# Designing a minibinder against a GNAT family N-acetyltransferase

The surface our binder covers is an exposed strand edge, a neighboring helix and nearby loops on a GNAT family N-acetyltransferase from Pseudomonadota. All structures and binding changes here are computed predictions, not measurements.

Target sequence: MVNISNETAAVTERRLLRVTTQARVRFFAGTYAFLEFPLSSFPGAAHPDALALVRDDKVWSQLVPCEDAGQELFGVFRFHFPEHADNSGFVGWLAMRLKQRFGTGVFVTCGQNRDEGGIFDYWGVPASLASDVFADIQALVDGRMLGKIQDG

Starting binder, 92 residues: MDEFEEILEKLIEFLEKLRRVNFREEFFPVLFELYDALGLSSKRRSGWTMSMELKKNKARIRIKNRKGDEILLIAKLKDGKVDKYKIKARRR

The two are predicted to dock like this:
Amino acid sequence: MVNISNETAAVTERRLLRVTTQARVRFFAGTYAFLEFPLSSFPGAAHPDALALVRDDKVWSQLVPCEDAGQELFGVFRFHFPEHADNSGFVGWLAMRLKQRFGTGVFVTCGQNRDEGGIFDYWGVPASLASDVFADIQALVDGRMLGKIQDG
Amino acid sequence: MDEFEEILEKLIEFLEKLRRVNFREEFFPVLFELYDALGLSSKRRSGWTMSMELKKNKARIRIKNRKGDEILLIAKLKDGKVDKYKIKARRR
């Protein structure tokens, strides 16, 4: 039987607010889109600036800089955490926060960089919300929401 | 003047404008304005990317291309305004 750790929602939020202040976040200027190319066009169609390259059954999908208004455009940011940071539940918690605060869904795509703490992730939001979301993310990383909890 | 030097010149010009504003309070709108001022939204500048990190006292803006050319702006902030800055430029 798997042991169940009973972390209440309030305890989870405090832990994730703390651990987020340990993150290094980087915000990407401009807009990004997922552009597709046929499997047979790999590797030649892969863009060297791609932040992510994801295979589906008939296409590769690459996350690349894109200013074409005919595409769904995203603002992008990236987290790295220290290797020892307990960020379990971070993706779910932050995605829900962004949905609650801005009404938006997100994408998240991950990679590995052992020199930068291990698993890291790119996040995307609709380009029209990027400035407001970036400000909220910066406030979390700065620890501004921890001060509000302490007042409670 | 080549593309790298044009971008560097525009960056320096833009930073002199920023000394008079509260950079921290306006950082994200300013980032987007800088991106446009450097021409990075145009197809002619395809292959250049810009990103940033903002800490309490420091902002780091990185502009790089596919060849590995890189411009790194490091701005030290005092009371939200640019106090000092350094530009590190590397051509490959």
């Amino acid at each position: 039987m798997v042991n169940i750790s009973n972390e209440t929602a309030a305890v989870t939020e405090r832990r994730l607010l703390r651990v987020t202040t340990q993150a290094r976040v980087r915000f990407f200027a401009g807009t990004y889109a997922f552009l597709e190319f046929p499997l047979s066009s790999f590797p030649g169609a892969a863009h060297p600036d791609a932040l992510a390259l994801v295979r589906d059954d008939k296409v590769w999908s690459q996350l690349v800089p894109c200013e074409d208004a005919g595409q769904e455009l995203f603002g992008v940011f990236r987290f790295h955490f220290p290797e020892h940071a307990d960020n379990s539940g971070f993706v779910g918690w932050l995605a829900m926060r962004l949905k609650q605060r801005f009404g938006t869904g997100v994408f998240v795509t991950c990679g590995q960089n052992r020199d930068e703490g291990g698993i890291f992730d790119y996040w995307g939001v609709p380009a029209s919300l990027a400035s407001d979301v970036f400000a909220d993310i910066q406030a979390l990383v700065d620890g501004r929401m921890l001060g509000k909890i302490q007042d409670g | 003047m080549d593309e790298f030097e044009e971008i560097l010149e525009k960056l320096i010009e833009f930073l002199e404008k920023l000394r008079r504003v509260n950079f921290r309070e306006e950082f994200f709108p300013v980032l987007f304005e800088l991106y446009d001022a450097l021409g990075l939204s145009s197809k002619r500048r395809s292959g250049w990317t810009m990103s940033m990190e903002l800490k309490k006292n420091k902002a780091r803006i990185r502009i790089k291309n596919r060849k590995g050319d890189e411009i790194l702006l490091i701005a030290k902030l005092k009371d939200g305004k640019v106090d000092k800055y350094k530009i590190k430029a590397r051509r490959r």

The binder's first strand pairs with that edge, Met50 and Met52 making backbone hydrogen bonds to target Ala29 and Phe27. Its second helix lays Phe28, Leu31, Phe32 and Tyr35 alongside. Each round makes swaps in the best binder so far, the current lead, and is judged against it.

## Round 1

We flag Leu31 to Phe with Thr49 to Lys as probably far looser in predicted binding than the starting design. On the second helix, Phe31 keeps leucine's contact with target Ala29 and adds target Phe28. On the first strand, Thr49 grazes target Tyr32, Asp49 and Pro65, while lysine grazes only Asp49. Binder Arg24 loses its salt bridge to target Asp142, and binder Ser51 its hydrogen bond to target Arg26. These losses may outweigh the added packing, and neither swap is kept.

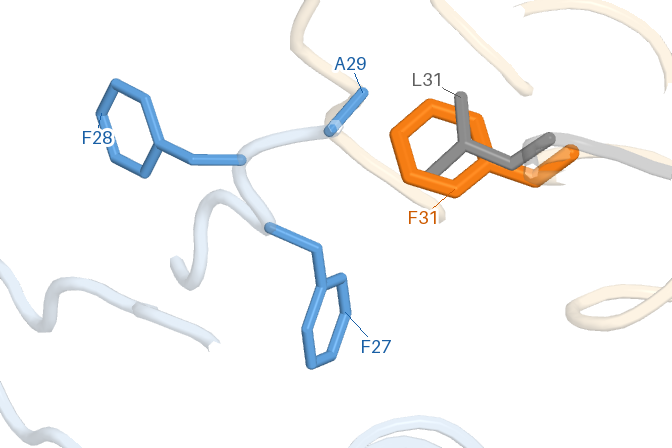
Leu31 to Phe beside target Phe27, Phe28 and Ala29, with the old side chain gray, the new orange and the target's residues blue. Throughout, dashed lines are the polar contacts of just the one model drawn; a bond that most other predictions lack is treated as absent in the text.

## Round 2

Tyr35 to Thr with Met52 to Glu is predicted to be very unfavorable for binding. In the lead, binder Tyr35 rests on target Ala29 and Gly30 and hydrogen-bonds to target Glu67, while binder Met52 lies against target Phe27. The variant cannot be placed reliably. Threonine may be too short, or glutamate's charge may suit an aromatic neighbor poorly.

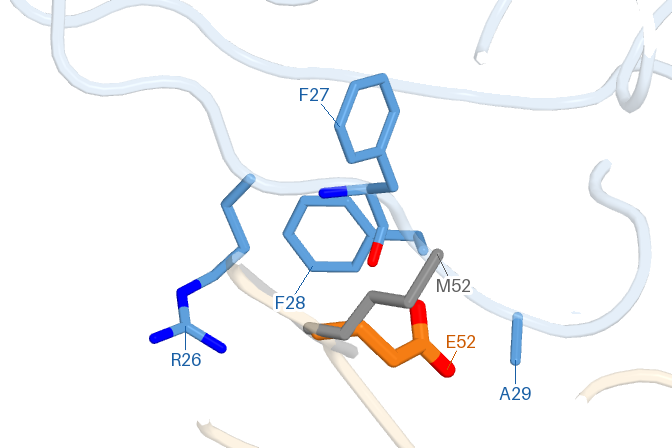
Met52 to Glu, overlaid on the earlier pose, near target Arg26 through Ala29.

## Round 3

It seems from the prediction that Glu26 to Asn with Leu31 to Phe binds far more strongly than the current lead. Both swaps, on the second helix, carry forward. Asn26 brushes target Ser131 and Ala135, where glutamate has no lasting contact. Phe31 spreads across target Phe27, Phe28 and Ala29, and binder Phe32 gains target Ala130. Binder Arg24 loses both its bridge to target Asp142 and its proximity to positive target Arg144.

The larger ring plausibly fills this patch better. Round 1 shares Phe31, so the contrast suggests that Lys49 hurts, Asn26 helps, or both.

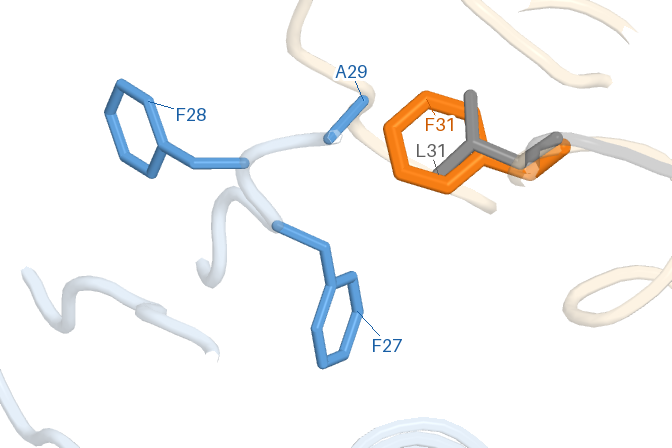
Leu31 to Phe with target Phe27, Phe28 and Ala29.

## Round 4

The change is Phe32 to Val with Glu53 to Asp, and the computed verdict is strongly destabilizing for binding. The lead's Phe32 covers Ala130, Ser131 and Phe134 on the target helix, and its Glu53 forms salt bridges with target Arg24 and Arg26. Both replacements are shorter and may lack the reach, though no dependable structure confirms this.

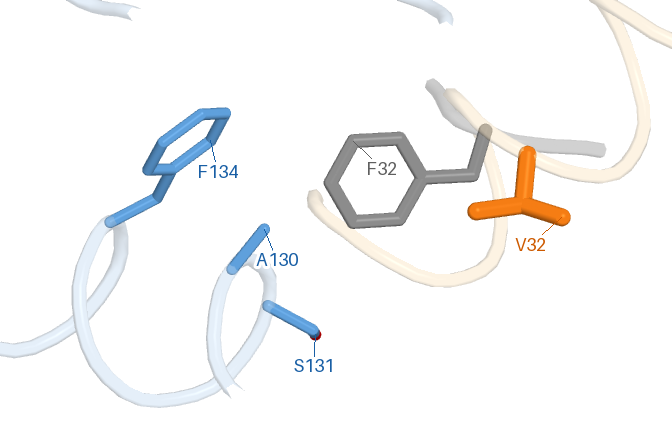
Phe32 to Val, overlaid on the earlier pose, beside target Ala130, Ser131 and Phe134.

## Round 5

We flag Phe32 to His with Arg62 to Tyr as probably indistinguishable from the current lead in predicted binding. His32 loses the ring's hold on the target helix. On the second strand, Tyr62 removes a positive charge near target Arg26, lies against it, and hydrogen-bonds to both it and target Arg24. Other contacts shift too, including the return of the bridge to target Asp142. Gains and losses may cancel, and the lead stays.

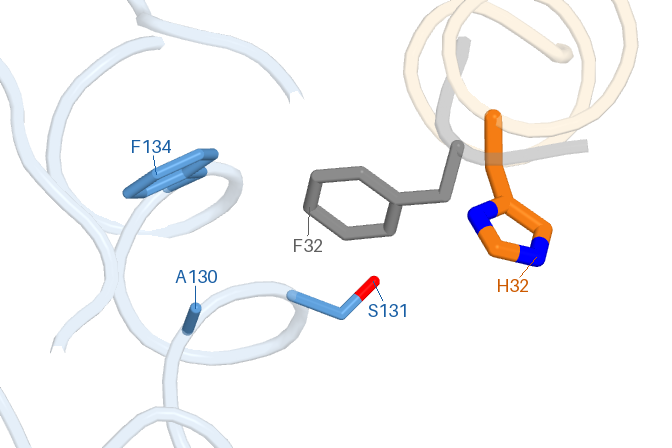
Phe32 to His beside target Ala130, Ser131 and Phe134.

## Round 6

Gly47 to Ser with Arg66 to Lys is modelled as highly unfavorable for binding. Both sit in binder loops. Gly47 skims target Asp49, while Arg66 hydrogen-bonds to target His47, rests on Pro48 and bridges to Asp49. The variant has no trustworthy placement, so why such mild swaps cost so much is unclear.

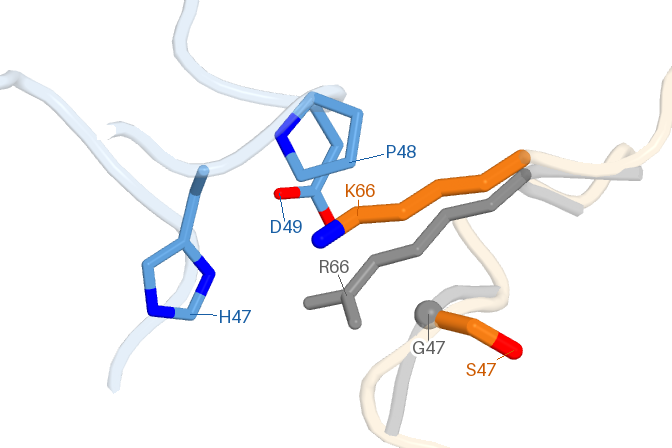
Arg66 to Lys and Gly47 to Ser, overlaid on the earlier pose, near target His47, Pro48 and Asp49.

## Round 7

The variant with Ser51 to Asn and Leu54 to Val seems, by prediction, to bind much less strongly. In the lead's first strand, Ser51 hydrogen-bonds to target Arg26 and nestles against target Phe28, while Leu54 meets target Gln138 through packing and a backbone hydrogen bond. The variant's position is uncertain. Asparagine may crowd its site, or valine may fall short.

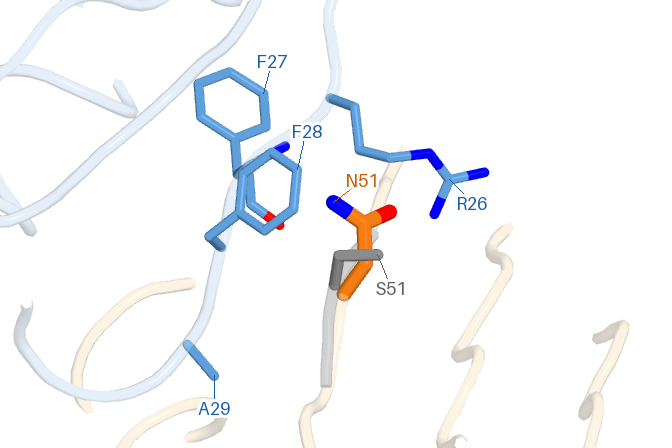
Ser51 to Asn, overlaid on the earlier pose, along target Arg26 through Ala29.

## Round 8

For Phe28 to Met with Met52 to Arg, the computed verdict is severely destabilizing for binding. The lead's Phe28 sits among target Phe27, Phe134, Ala135 and Gln138, and its Met52 pairs with the backbone of that same Phe27. No convincing complex emerges. Losing the ring or bringing charge to this largely nonpolar patch could be responsible.

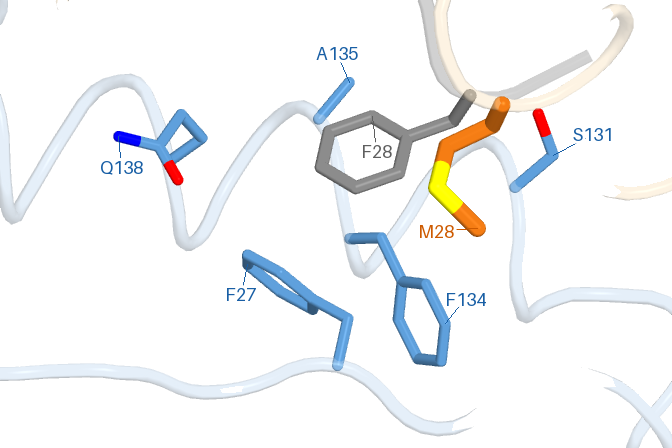
Phe28 to Met, overlaid on the earlier pose, among target Phe27, Phe134, Ala135 and Gln138.

## Round 9

We flag Phe27 to Ala with Arg66 to Thr as probably tighter in predicted binding, and both carry forward. Binder position 27, on the second helix, makes no lasting contact either way. Thr66 keeps target Pro48 but gives up the bonds to His47 and Asp49, which therefore look dispensable. Binder Arg24 regains its bridge to target Asp142, again near target Arg144. These contacts do not clearly explain the gain.

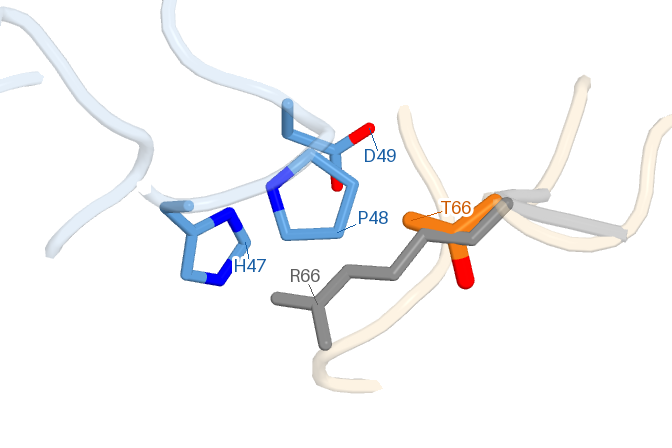
Arg66 to Thr beside target His47, Pro48 and Asp49.

## Round 10

Phe28 to Val with Arg60 to Glu is predicted to be neutral for binding, so the lead stays. Valine retains target Ser131 and Phe134 but loses target Phe27, Ala135 and Gln138, and binder Leu54 loses its hydrogen bond to Gln138. On the second strand, Glu60 turns a glancing contact with target Arg26 into a salt bridge, which may compensate.

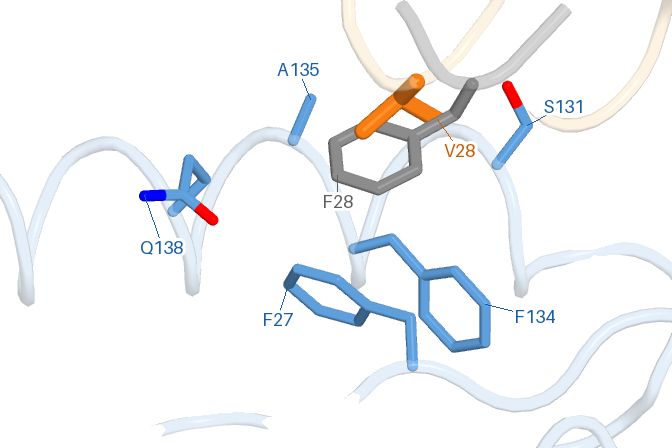
Phe28 to Val among target Phe27, Ser131, Phe134, Ala135 and Gln138.

## Round 11

It seems from the prediction that Phe28 to Val with Val82 to Ile binds less strongly than the current lead. Position 82, on the fourth strand, engages the target in neither form. Val28 sheds the same packing as before, and the hydrogen bond to target Gln138 goes again. Binder Lys55 now leans on target Arg24, apparently without making up the loss.

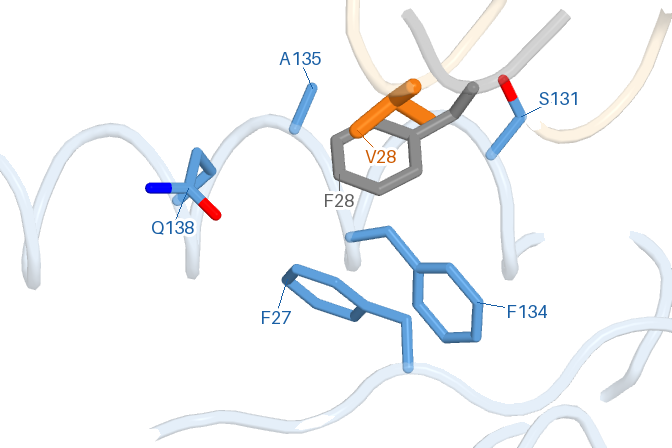
Phe28 to Val facing target Phe27, Phe134, Ala135 and Gln138.

## Round 12

The change is Glu25 to Gly with Phe28 to Val, and the computed verdict is destabilizing for binding. Binder position 25 has no stable target contact, though glycine could loosen its helix. The losses around Val28 recur, making the missing ring the likeliest common cause here and in round 11.

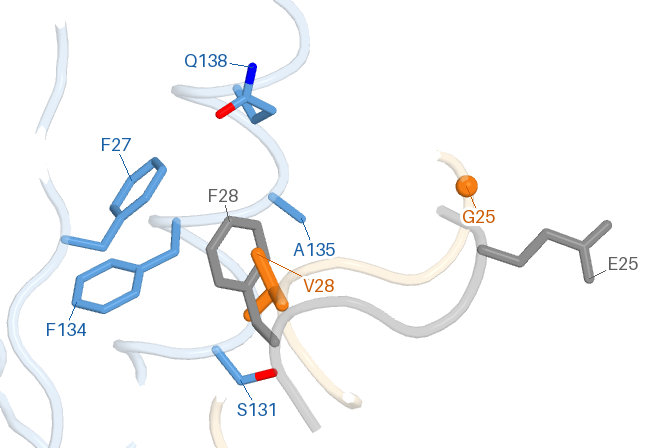
Phe28 to Val and Glu25 to Gly, with target Phe27, Phe134, Ala135 and Gln138.

## Round 13

We flag Glu3 to Leu with Val30 to Arg as probably indistinguishable from the current lead in modelled binding. These positions, on the first and second helices, make no persistent target contact before or after, which may explain their tolerance. Neither swap is kept.

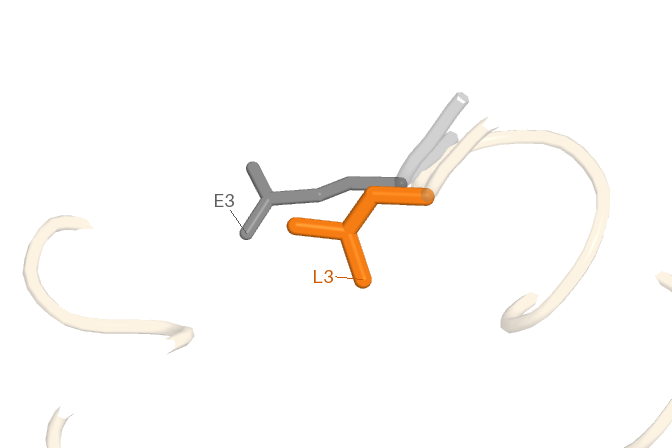
Glu3 to Leu, with no target residue near enough to draw.

## Round 14

Gly47 to Asn with Arg60 to Glu is expected to be neutral for binding, and the lead stands. Asn47 skims target Asp49 as glycine does, so this loop appears not to require glycine. Glu60 again bridges to target Arg26, but a new salt bridge need not bring a net gain, perhaps because both charges must shed water.

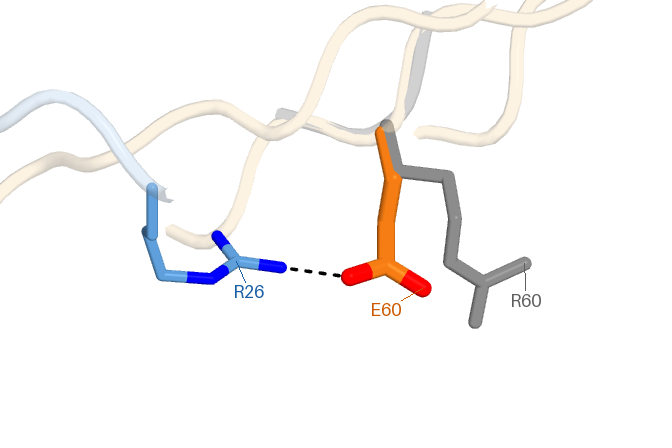
Arg60 to Glu beside target Arg26.

## Round 15

The variant with Lys17 to Tyr and Lys55 to Met seems, by prediction, to bind about as strongly as the current lead. Position 17, on the first helix, stays out of the interface. On the first strand, Met55 drops only a faint contact with target Arg24. Neither swap is kept.

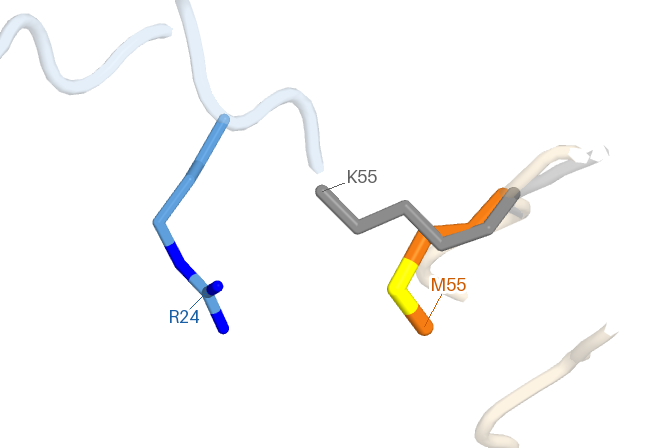
Lys55 to Met near target Arg24.

## What this target wants

The best design comes from round 9 and carries Glu26 to Asn, Phe27 to Ala, Leu31 to Phe and Arg66 to Thr. Its predicted binding is far better than the start's, with a confidently modelled interface.

Final sequence: MDEFEEILEKLIEFLEKLRRVNFRENAFPVFFELYDALGLSSKRRSGWTMSMELKKNKARIRIKNTKGDEILLIAKLKDGKVDKYKIKARRR

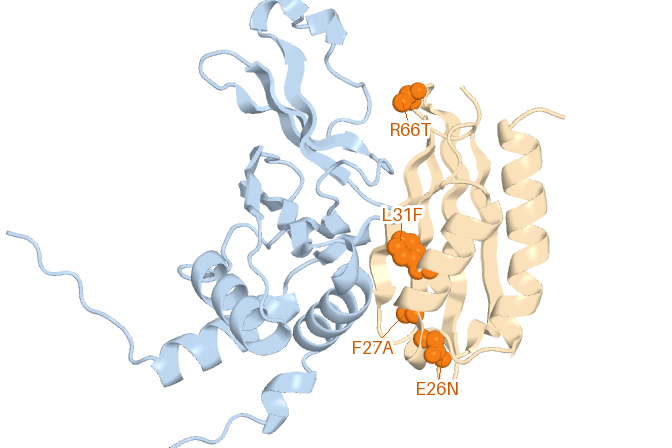
The final complex, with the target pale blue, the binder pale orange and side chains that differ from the start as orange spheres.

The predictions favor an aromatic face on the binder's second helix: Phe28 between the target's strand and helix, Phe31 over the strand edge, Phe32 on the helix, and Tyr35 reaching target Glu67. The evidence is clearest for Phe28, although no swap is tested alone.

They also favor keeping the binder's paired strand, with nonpolar Met50, Met52 and Leu54, and with small Ser51 and acidic Glu53 facing target Arg26. Near that arginine, binder Glu60 or Tyr62 may offset losses elsewhere, and loop position 66 needs no positive charge.

The predictions argue against valine at binder position 28 and, more tentatively, against charge at 52, lysine at 49, and small side chains at 32 or 35.